# A nanobody against a DUF3757 domain-containing protein

The surface covered by the nanobody was a set of strands and adjoining loops on a DUF3757 domain-containing protein from Stenotrophomonas. It mixed hydrophobic side chains with glycines and charged residues.

Target sequence: MKYVHGLLLLCLSTGVAGTAAAQEEHCPSPGSIRALPHGLYLVDDPGSPRWLGIAQGGVGGAVTGFASGIVRPHADDETIGFLHGCSYHLQRGEILLKHEDGNDLVALKNLPAWERKKGLFGIVYHECTGPAQVCRFSR

Starting nanobody: QVQLVESGGGLVQAEGSLRLSCLVSGDPSNLLNVGWYRQAPGKQREFVARIHLNDFINYADSVRGRFTISKDNSKKTLYLQMGSLQPEDTAVYYCRLSLFESYWGQGTQVTVSS

Co-folded model of the target and the binder:
Amino acid sequence: MKYVHGLLLLCLSTGVAGTAAAQEEHCPSPGSIRALPHGLYLVDDPGSPRWLGIAQGGVGGAVTGFASGIVRPHADDETIGFLHGCSYHLQRGEILLKHEDGNDLVALKNLPAWERKKGLFGIVYHECTGPAQVCRFSR
Amino acid sequence: QVQLVESGGGLVQAEGSLRLSCLVSGDPSNLLNVGWYRQAPGKQREFVARIHLNDFINYADSVRGRFTISKDNSKKTLYLQMGSLQPEDTAVYYCRLSLFESYWGQGTQVTVSS
């Protein structure tokens, strides 16, 4: 003797409206960065987040390309971490641009573009070296 | 708290070499970069070299080609190999670690005689 539950439940999700979607962002394109006097590098386009970097110590010149996005992992979830910044090649050296919201906690997006690395003093970070627009994350 | 201890300074003749060390103790897991600065008598402290979290390196123009910054990750130690030293390199050399605030070592004196 057997009992079988054969009731197919049609789930009409008259769901509570989802909260506003997390805003997906990416590292600024090199072309969006303005090099200003006194070693200031700024992204300040209308409707976009601001990014800021200050070049010191013989670092400077025109932005020549994207170097990498960098996120430092938070706790045990390797897909969540602190936005370290986005770095760029200059004619002389490199510069790190910091997001206007600082070291915000973000979720990595486009995960295949991110690679886990060990850096200075064995510190673990995630790096995205693809074009800036593929180095994506959300709040 | 992070602490920095420099060593390896001393007196050296022009064209000589010297290697500085900086031992980092404490937890530097949020660091941005670590590097060397120097201050000659009567002058402002100036940048010499730094290593970033992702191992990128910057040098001041005045030392490029003569000085080499390096590290030992397991010992949490930063090095500055200084070659072709000139009297103008005479200064107190400081190790600096940058987090959201800066940490400085006590400094080590380098004196280059002519």
């Amino acid at each position: 003797m057997k009992y079988v539950h054969g009731l197919l439940l049609l789930c009409l999700s008259t769901g509570v409206a989802g909260t506003a979607a997390a805003q997906e962002e990416h590292c600024p394109s090199p072309g969006s960065i303005r090099a200003l006097p006194h070693g200031l590098y700024l992204v300040d386009d209308p409707g976009s987040p601001r990014w800021l970097g200050i070049a010191q110590g013989g670092v400077g010149g025109a932005v020549t390309g994207f170097a990498s996005g960098i996120v430092r992992p938070h706790a045990d979830d390797e897909t969540i971490g602190f936005l370290h910044g986005c770095s760029y090649h200059l004619q002389r050296g490199e510069i790190l641009l910091k997001h206007e919201d600082g070291n915000d906690l973000v979720a990595l997006k486009n995960l295949p573009a991110w690679e886990r690395k060990k850096g200075l003093f064995g510190i673990v970070y995630h790096e995205c070296t693809g074009p800036a627009q593929v180095c994506r994350f959300s709040r | 708290q992070v602490q920095l201890v420099e060593s390896g300074g001393g007196l050296v003749q022009a064209e000589g070499s010297l290697r500085l060390s900086c031992l980092v103790s404490g937890d530097p897991s949020n660091l941005l970069n670590v590097g060397w600065y120097r201050q000659a008598p009567g002058k402002q402290r100036e940048f010499v070299a730094r290593i970033h979290l992702n191992d990128f390196i910057n040098y001041a123009d005045s030392v490029r080609g003569r000085f080499t910054i390096s590290k030992d990750n397991s010992k949490k130690t930063l090095y500055l190999q200084m070659g072709s030293l000139q009297p103008e390199d005479t200064a107190v050399y400081y190790c600096r670690l940058s987090l959201f605030e800066s940490y400085w070592g006590q400094g080590t004196q380098v004196t280059v005689s002519s």

Residues are numbered sequentially along each chain, not by an antibody scheme. All structures and outcomes were computed, and none came from an experiment.

At the start, the binder's CDR1 loop and nearby framework gathered around target L120 and F121. Its CDR2 loop lay across target I70, R72, H84, I123 and Y125, and also reached Q56 and E94. Each variant was built on, and compared with, the best design so far, called the baseline.

## CDR2 and CDR1 against the target's strands

L53Y with D55N was predicted to impair binding severely. Binder L53 had rested against target R72, H84, I123 and Y125, with a backbone-to-backbone hydrogen bond to L120, while binder D55 had only grazed target G119 and L120. The variant could not be placed reliably on the target. Position 53 had more to lose, making it the likelier cause.

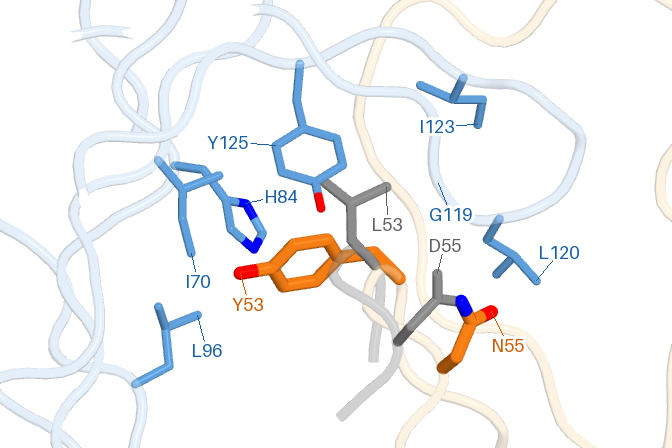
L53Y and D55N near target H84, L120, I123 and Y125, with old side chains gray, new ones orange and target residues blue. In every panel, a dashed line is a polar contact in that particular model; only those that persist from model to model count as bonds in the text.

I51F with D55Y yielded a binder expected to grip the target far less firmly than the baseline. Binder I51 had leaned on target L120, close to the light contact made by binder D55. No dependable complex emerged. Two new aromatic rings may have been too bulky for this spot.

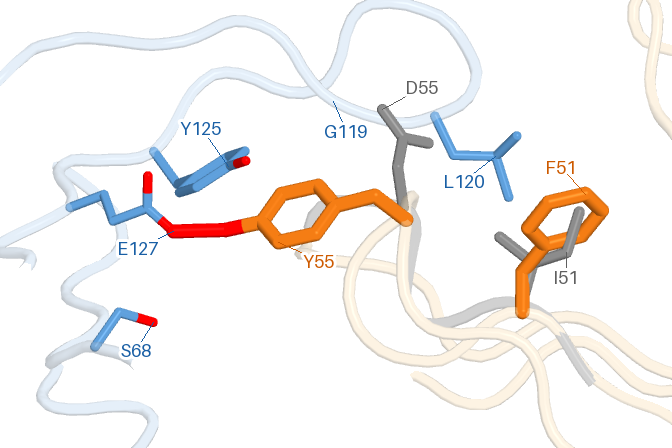
D55Y and I51F near target G119, L120 and Y125.

Following V34W and L53Q, the target was predicted to be bound much worse. Binder V34 had touched target L120 and F121, both near the patch under binder L53, and the variant's position was left uncertain. Tryptophan may have crowded the first site, or glutamine's polar amide may have suited the second poorly.

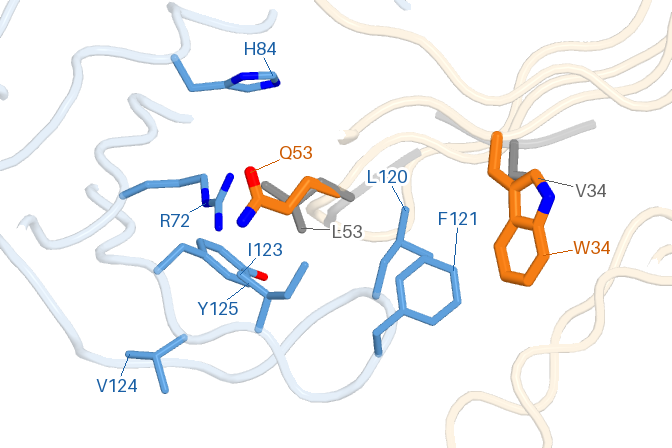
L53Q and V34W among target R72, H84, L120, F121 and Y125.

In the S29N, L31I and L53F variant, the modelled interaction was roughly preserved, and the baseline stayed. Binder F53 kept all of leucine's contacts and added target I70. A backbone hydrogen bond to target R72 passed from binder position 29 to I31, which left target L120. Binder D55 settled against target G119, but binder L32, F47 and I51 lost their packing. Position 53 could evidently hold a nonpolar ring, at least in this combination.

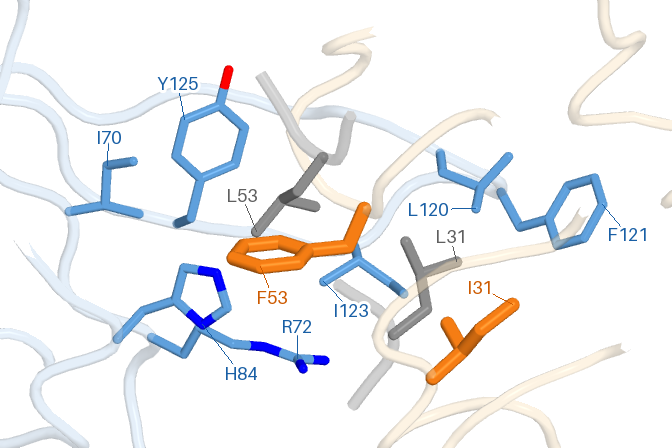
L53F and L31I among target I70, R72, H84, F121 and I123.

The mutations N54T and F56Y made the predicted hold tighter, and both entered the baseline. Binder T54 lay against target I70 and Y125, as asparagine had, while binder Y56 kept target E94 and added G93. Threonine's methyl group may suit those hydrophobic neighbours, and tyrosine's hydroxyl may suit the more polar surroundings of the glutamate. Neither mutation was tested alone.

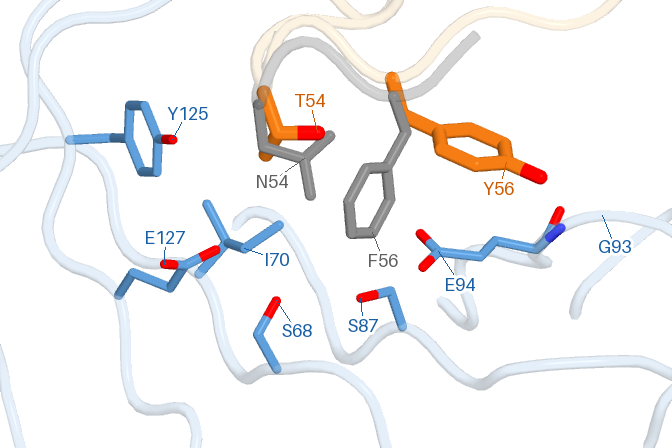
N54T and F56Y beside target I70, G93, E94 and Y125.

## Around target R72, Q56 and E94

S29A, L31R and R50D together had little net effect on predicted binding and were not kept. Binder A29 lost the hydrogen bond to target R72, binder R31 left target L120, F121 and I123, and binder D50 let go of target Q56. New contacts, from binder L32 to target I123 and from binder N58 to the backbone of target E94, may have compensated.

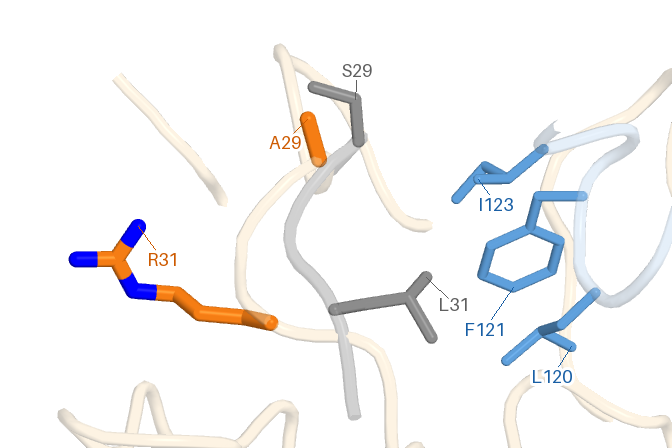
L31R and S29A with target L120, F121 and I123.

L31I, L53P and D55E gave a binder with a far weaker computed grip than the baseline. No trustworthy arrangement replaced the old contacts. Proline has no backbone NH and restricts the shape of a loop, so it plausibly disturbed both the packing of binder position 53 and its backbone pairing with target L120. L31I had already appeared in a tolerated combination.

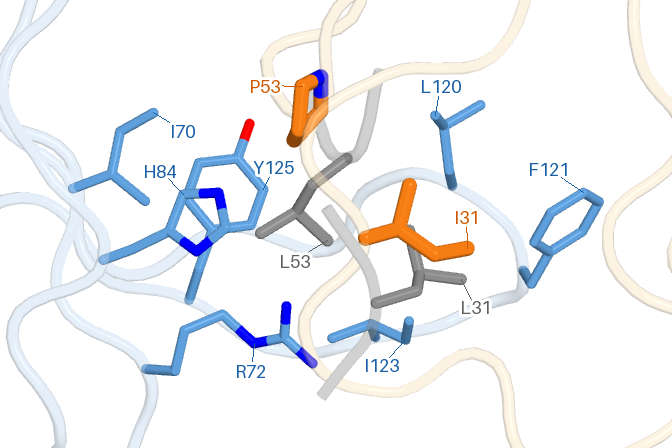
L53P and L31I near target R72, H84, L120 and I123.

After N30E, R50L and Y56N, the target was expected to be bound about as well as by the baseline, which was retained. Binder E30 and L50 gave up hydrogen bonds to target R72 and Q56, respectively. Binder N56 lost target G93 but formed a hydrogen bond to E94, perhaps offsetting those losses. Glutamate only brushed target R72, so an opposite charge nearby did not guarantee a salt bridge.

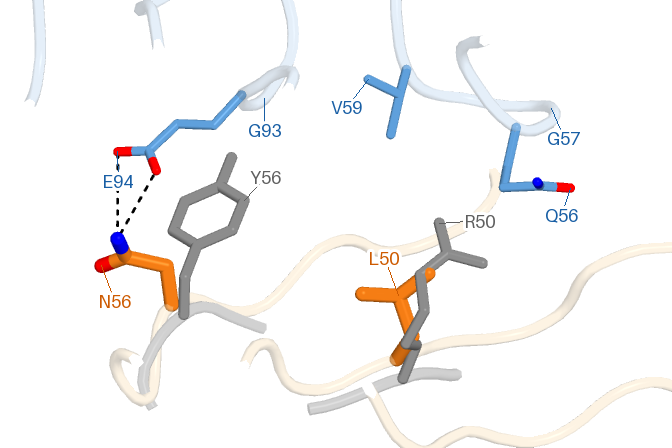
Y56N and R50L beside target Q56, G57, G93 and E94.

In the S29Q and L53T variant, the predicted interaction was greatly weakened. The binder found no reliable placement. Its S29 had bonded to target R72 through the backbone, which glutamine could in principle also do. Suspicion therefore fell on threonine, which is shorter and more polar than leucine and may not have spanned the patch from target R72 to Y125.

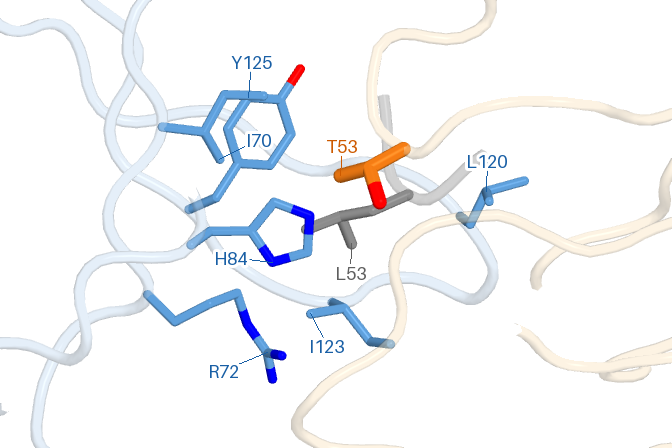
L53T among target R72, H84, I123 and Y125.

The mutations L32F, L53A and T54Q left the modelled hold much looser. Binder L32 had touched target H84, and binder T54 had touched target I70 and Y125, but the new contacts could not be established. Alanine removed most of the side chain at binder position 53, a plausible cause, although the two enlarged residues could also have interfered.

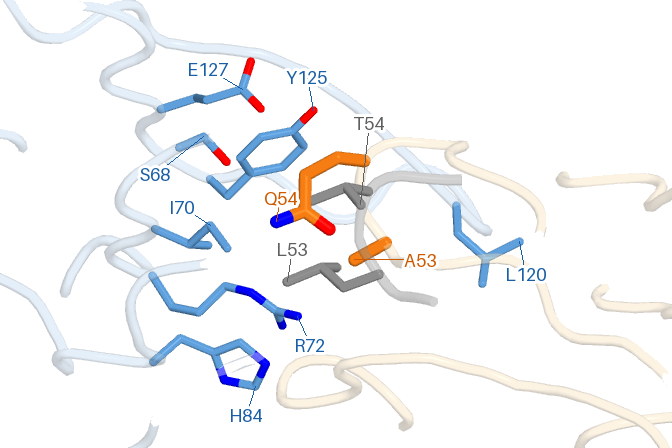
L53A and T54Q near target I70, R72, H84 and Y125.

R50S with Y56V impaired predicted binding. Binder S50 lost target Q56, binder V56 scarcely reached target E94, and binder N30 lost its hydrogen bond to target R72. Earlier variants had shed R50 at no net cost, which pointed toward position 56. Valine offered neither tyrosine's broad ring nor asparagine's hydrogen bond.

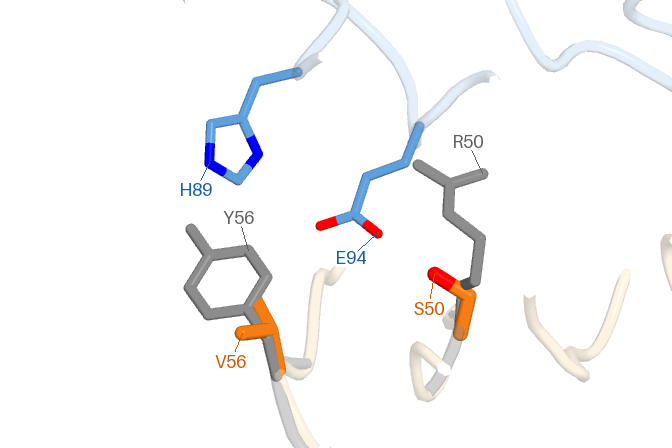
Y56V and R50S with target H89 and E94, the old binder laid onto the new pose.

## Between target Q56 and L120

V34I, R50L and D55E produced a binder predicted to grip more firmly, and it became the baseline. Binder I34 touched target F121, where valine had also met L120, and binder L50 only grazed target Q56. Binder E55, one carbon longer than aspartate, now lay against target G119 and L120. Elsewhere, binder F47 met target Q56, and binder N58 and R64 bonded to the backbones of target E94 and G58, respectively. The gain may have come from this broad resettling, since R50L and D55E had each appeared before without an improvement.

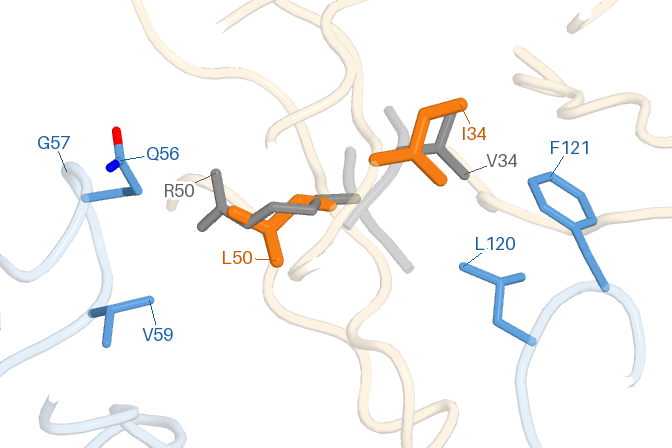
V34I and R50L beside target Q56, G57, L120 and F121.

Following L31I and H52T, the target was expected to be bound better, and both mutations joined the baseline. Binder H52 had only skimmed target E94 and L120, whereas the smaller threonine fitted against target Q56. Binder I31 kept target L120 but left F121 and I123, and binder L32, F47 and E55 each lost a contact. The new packing may have helped, but the contacts did not fully explain the gain.

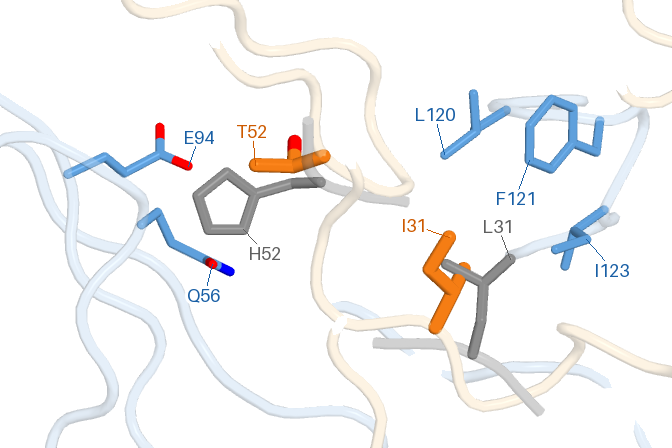
L31I and H52T with target Q56, E94, L120 and F121.

## CDR2 across target H84, Y125 and E94

In the T52I and L53H variant, the computed interaction was sharply weakened. Binder I52 moved from target Q56 to E94. Binder H53 shifted to target I70 and L96, abandoning all of leucine's partners and the backbone bond to target L120. New hydrogen bonds from binder I31 and E55 did not make up the difference. The polar imidazole probably fitted leucine's site poorly, though T52I may have contributed.

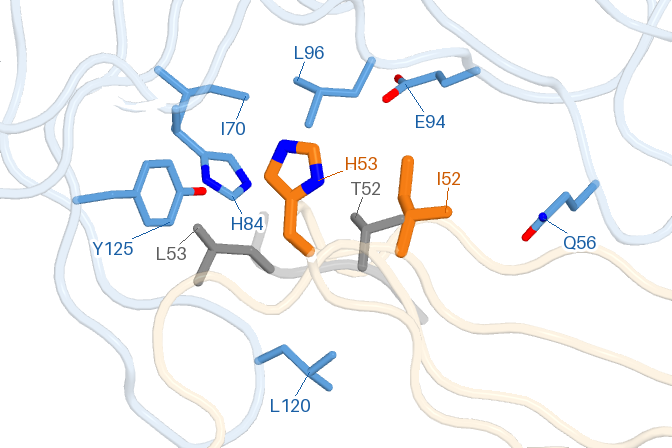
L53H and T52I among target Q56, I70, E94 and L96.

The mutations I51L, L53M and Y59F loosened the predicted hold. Binder L51 and M53 kept their predecessors' contacts, and binder position 59 had no lasting contact before or after. The contacts thus offered no explanation, although methionine's flexibility or a change in the binder's internal packing might have mattered.

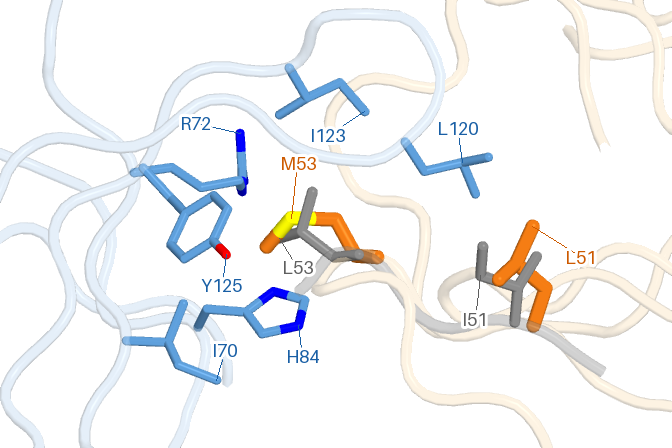
L53M and I51L against target R72, H84, L120 and Y125.

L53Y with Y56H brought a large predicted impairment. Binder Y53 kept the backbone bond and gained target I70, but lost target R72 and I123. Binder H56 traded target G93 for a hydrogen bond to E94, as asparagine had in a tolerated variant. Both Y53 variants fared badly while the F53 variant held level, suggesting that the extra hydroxyl was hard to accommodate.

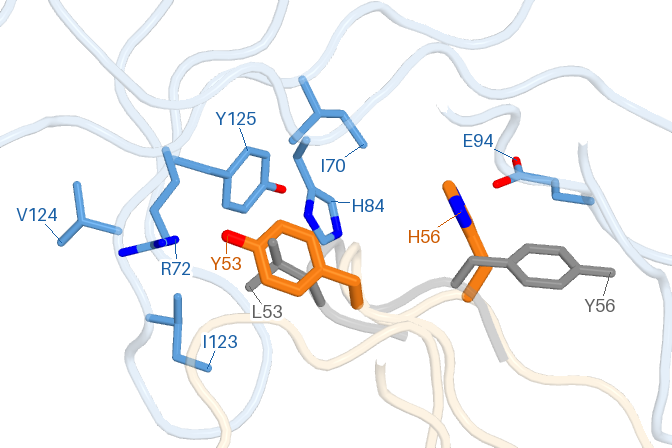
L53Y and Y56H near target I70, H84, E94 and Y125.

Y56D with Y59V yielded a binder expected to grip less firmly than the baseline. Where binder Y56 had covered target G93 and E94, aspartate put a negative charge beside the glutamate, making repulsion a likely cause. Binder position 59 again made no stable contact, though an indirect effect remained possible.

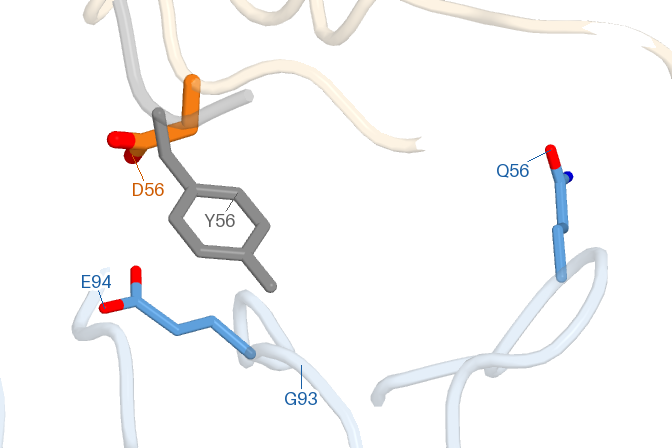
Y56D beside target Q56, G93 and E94.

## CDR1 beside target F121

After P28T, N30Y and I31L, the target was predicted to be bound about equally well, and the baseline stood. Binder T28 eased away from target F121, while binder L31 regained it. Binder Y30 exchanged a hydrogen bond to target R72 for packing against F82. These trades appeared to cancel.

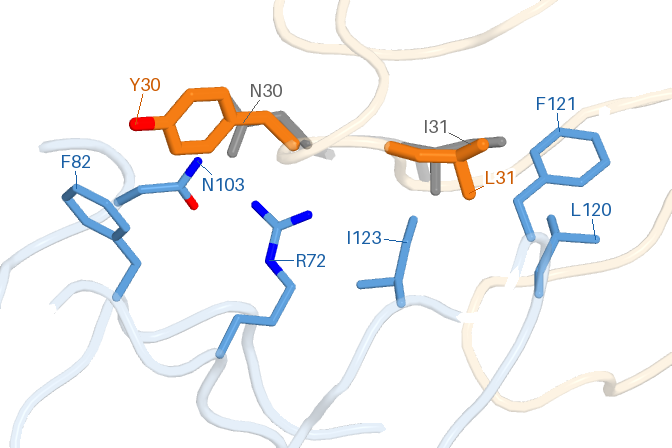
I31L and N30Y near target R72, F82, L120 and F121.

## The interface as a whole

The best design was the baseline reached with L31I and H52T, which also carried V34I, R50L, N54T, D55E and F56Y. Its predicted binding was far better than that of the starting nanobody, and its interface was modelled with confidence.

Best design: QVQLVESGGGLVQAEGSLRLSCLVSGDPSNILNIGWYRQAPGKQREFVALITLTEYINYADSVRGRFTISKDNSKKTLYLQMGSLQPEDTAVYYCRLSLFESYWGQGTQVTVSS

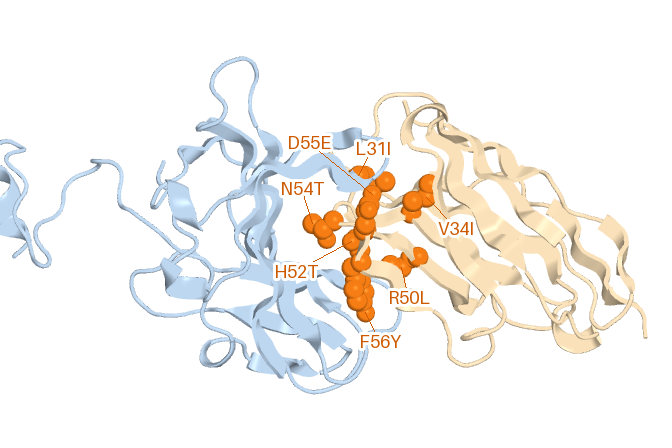
The whole final complex, with the target pale blue, the binder pale orange and side chains that differ from the start as orange spheres.

Because mutations always came in groups, the preferences at single positions were inferences. Most consistently, the predictions favored leucine at binder position 53, lying against target R72, H84, I123 and Y125 and pairing its backbone with L120. Phenylalanine was tolerated there. Around target L120 and F121, the best model placed aliphatic side chains at binder positions 31, 34 and 51, supported by binder P28 and framework residues V24, K71, N73 and K76.

Along the rest of CDR2, the predictions favored binder L50 and T52 against target Q56, binder T54 against target I70 and Y125, and binder E55 against target G119. Binder position 56 did best with tyrosine and seemed to need a ring or a hydrogen bond donor for target E94. Binder positions 28 to 31 and 50 were more forgiving.

The predictions argued against small or polar residues, proline and tyrosine at binder position 53, and less clearly against methionine. They also disfavored paired aromatic rings at binder positions 51 and 55, and valine or a negative charge at position 56.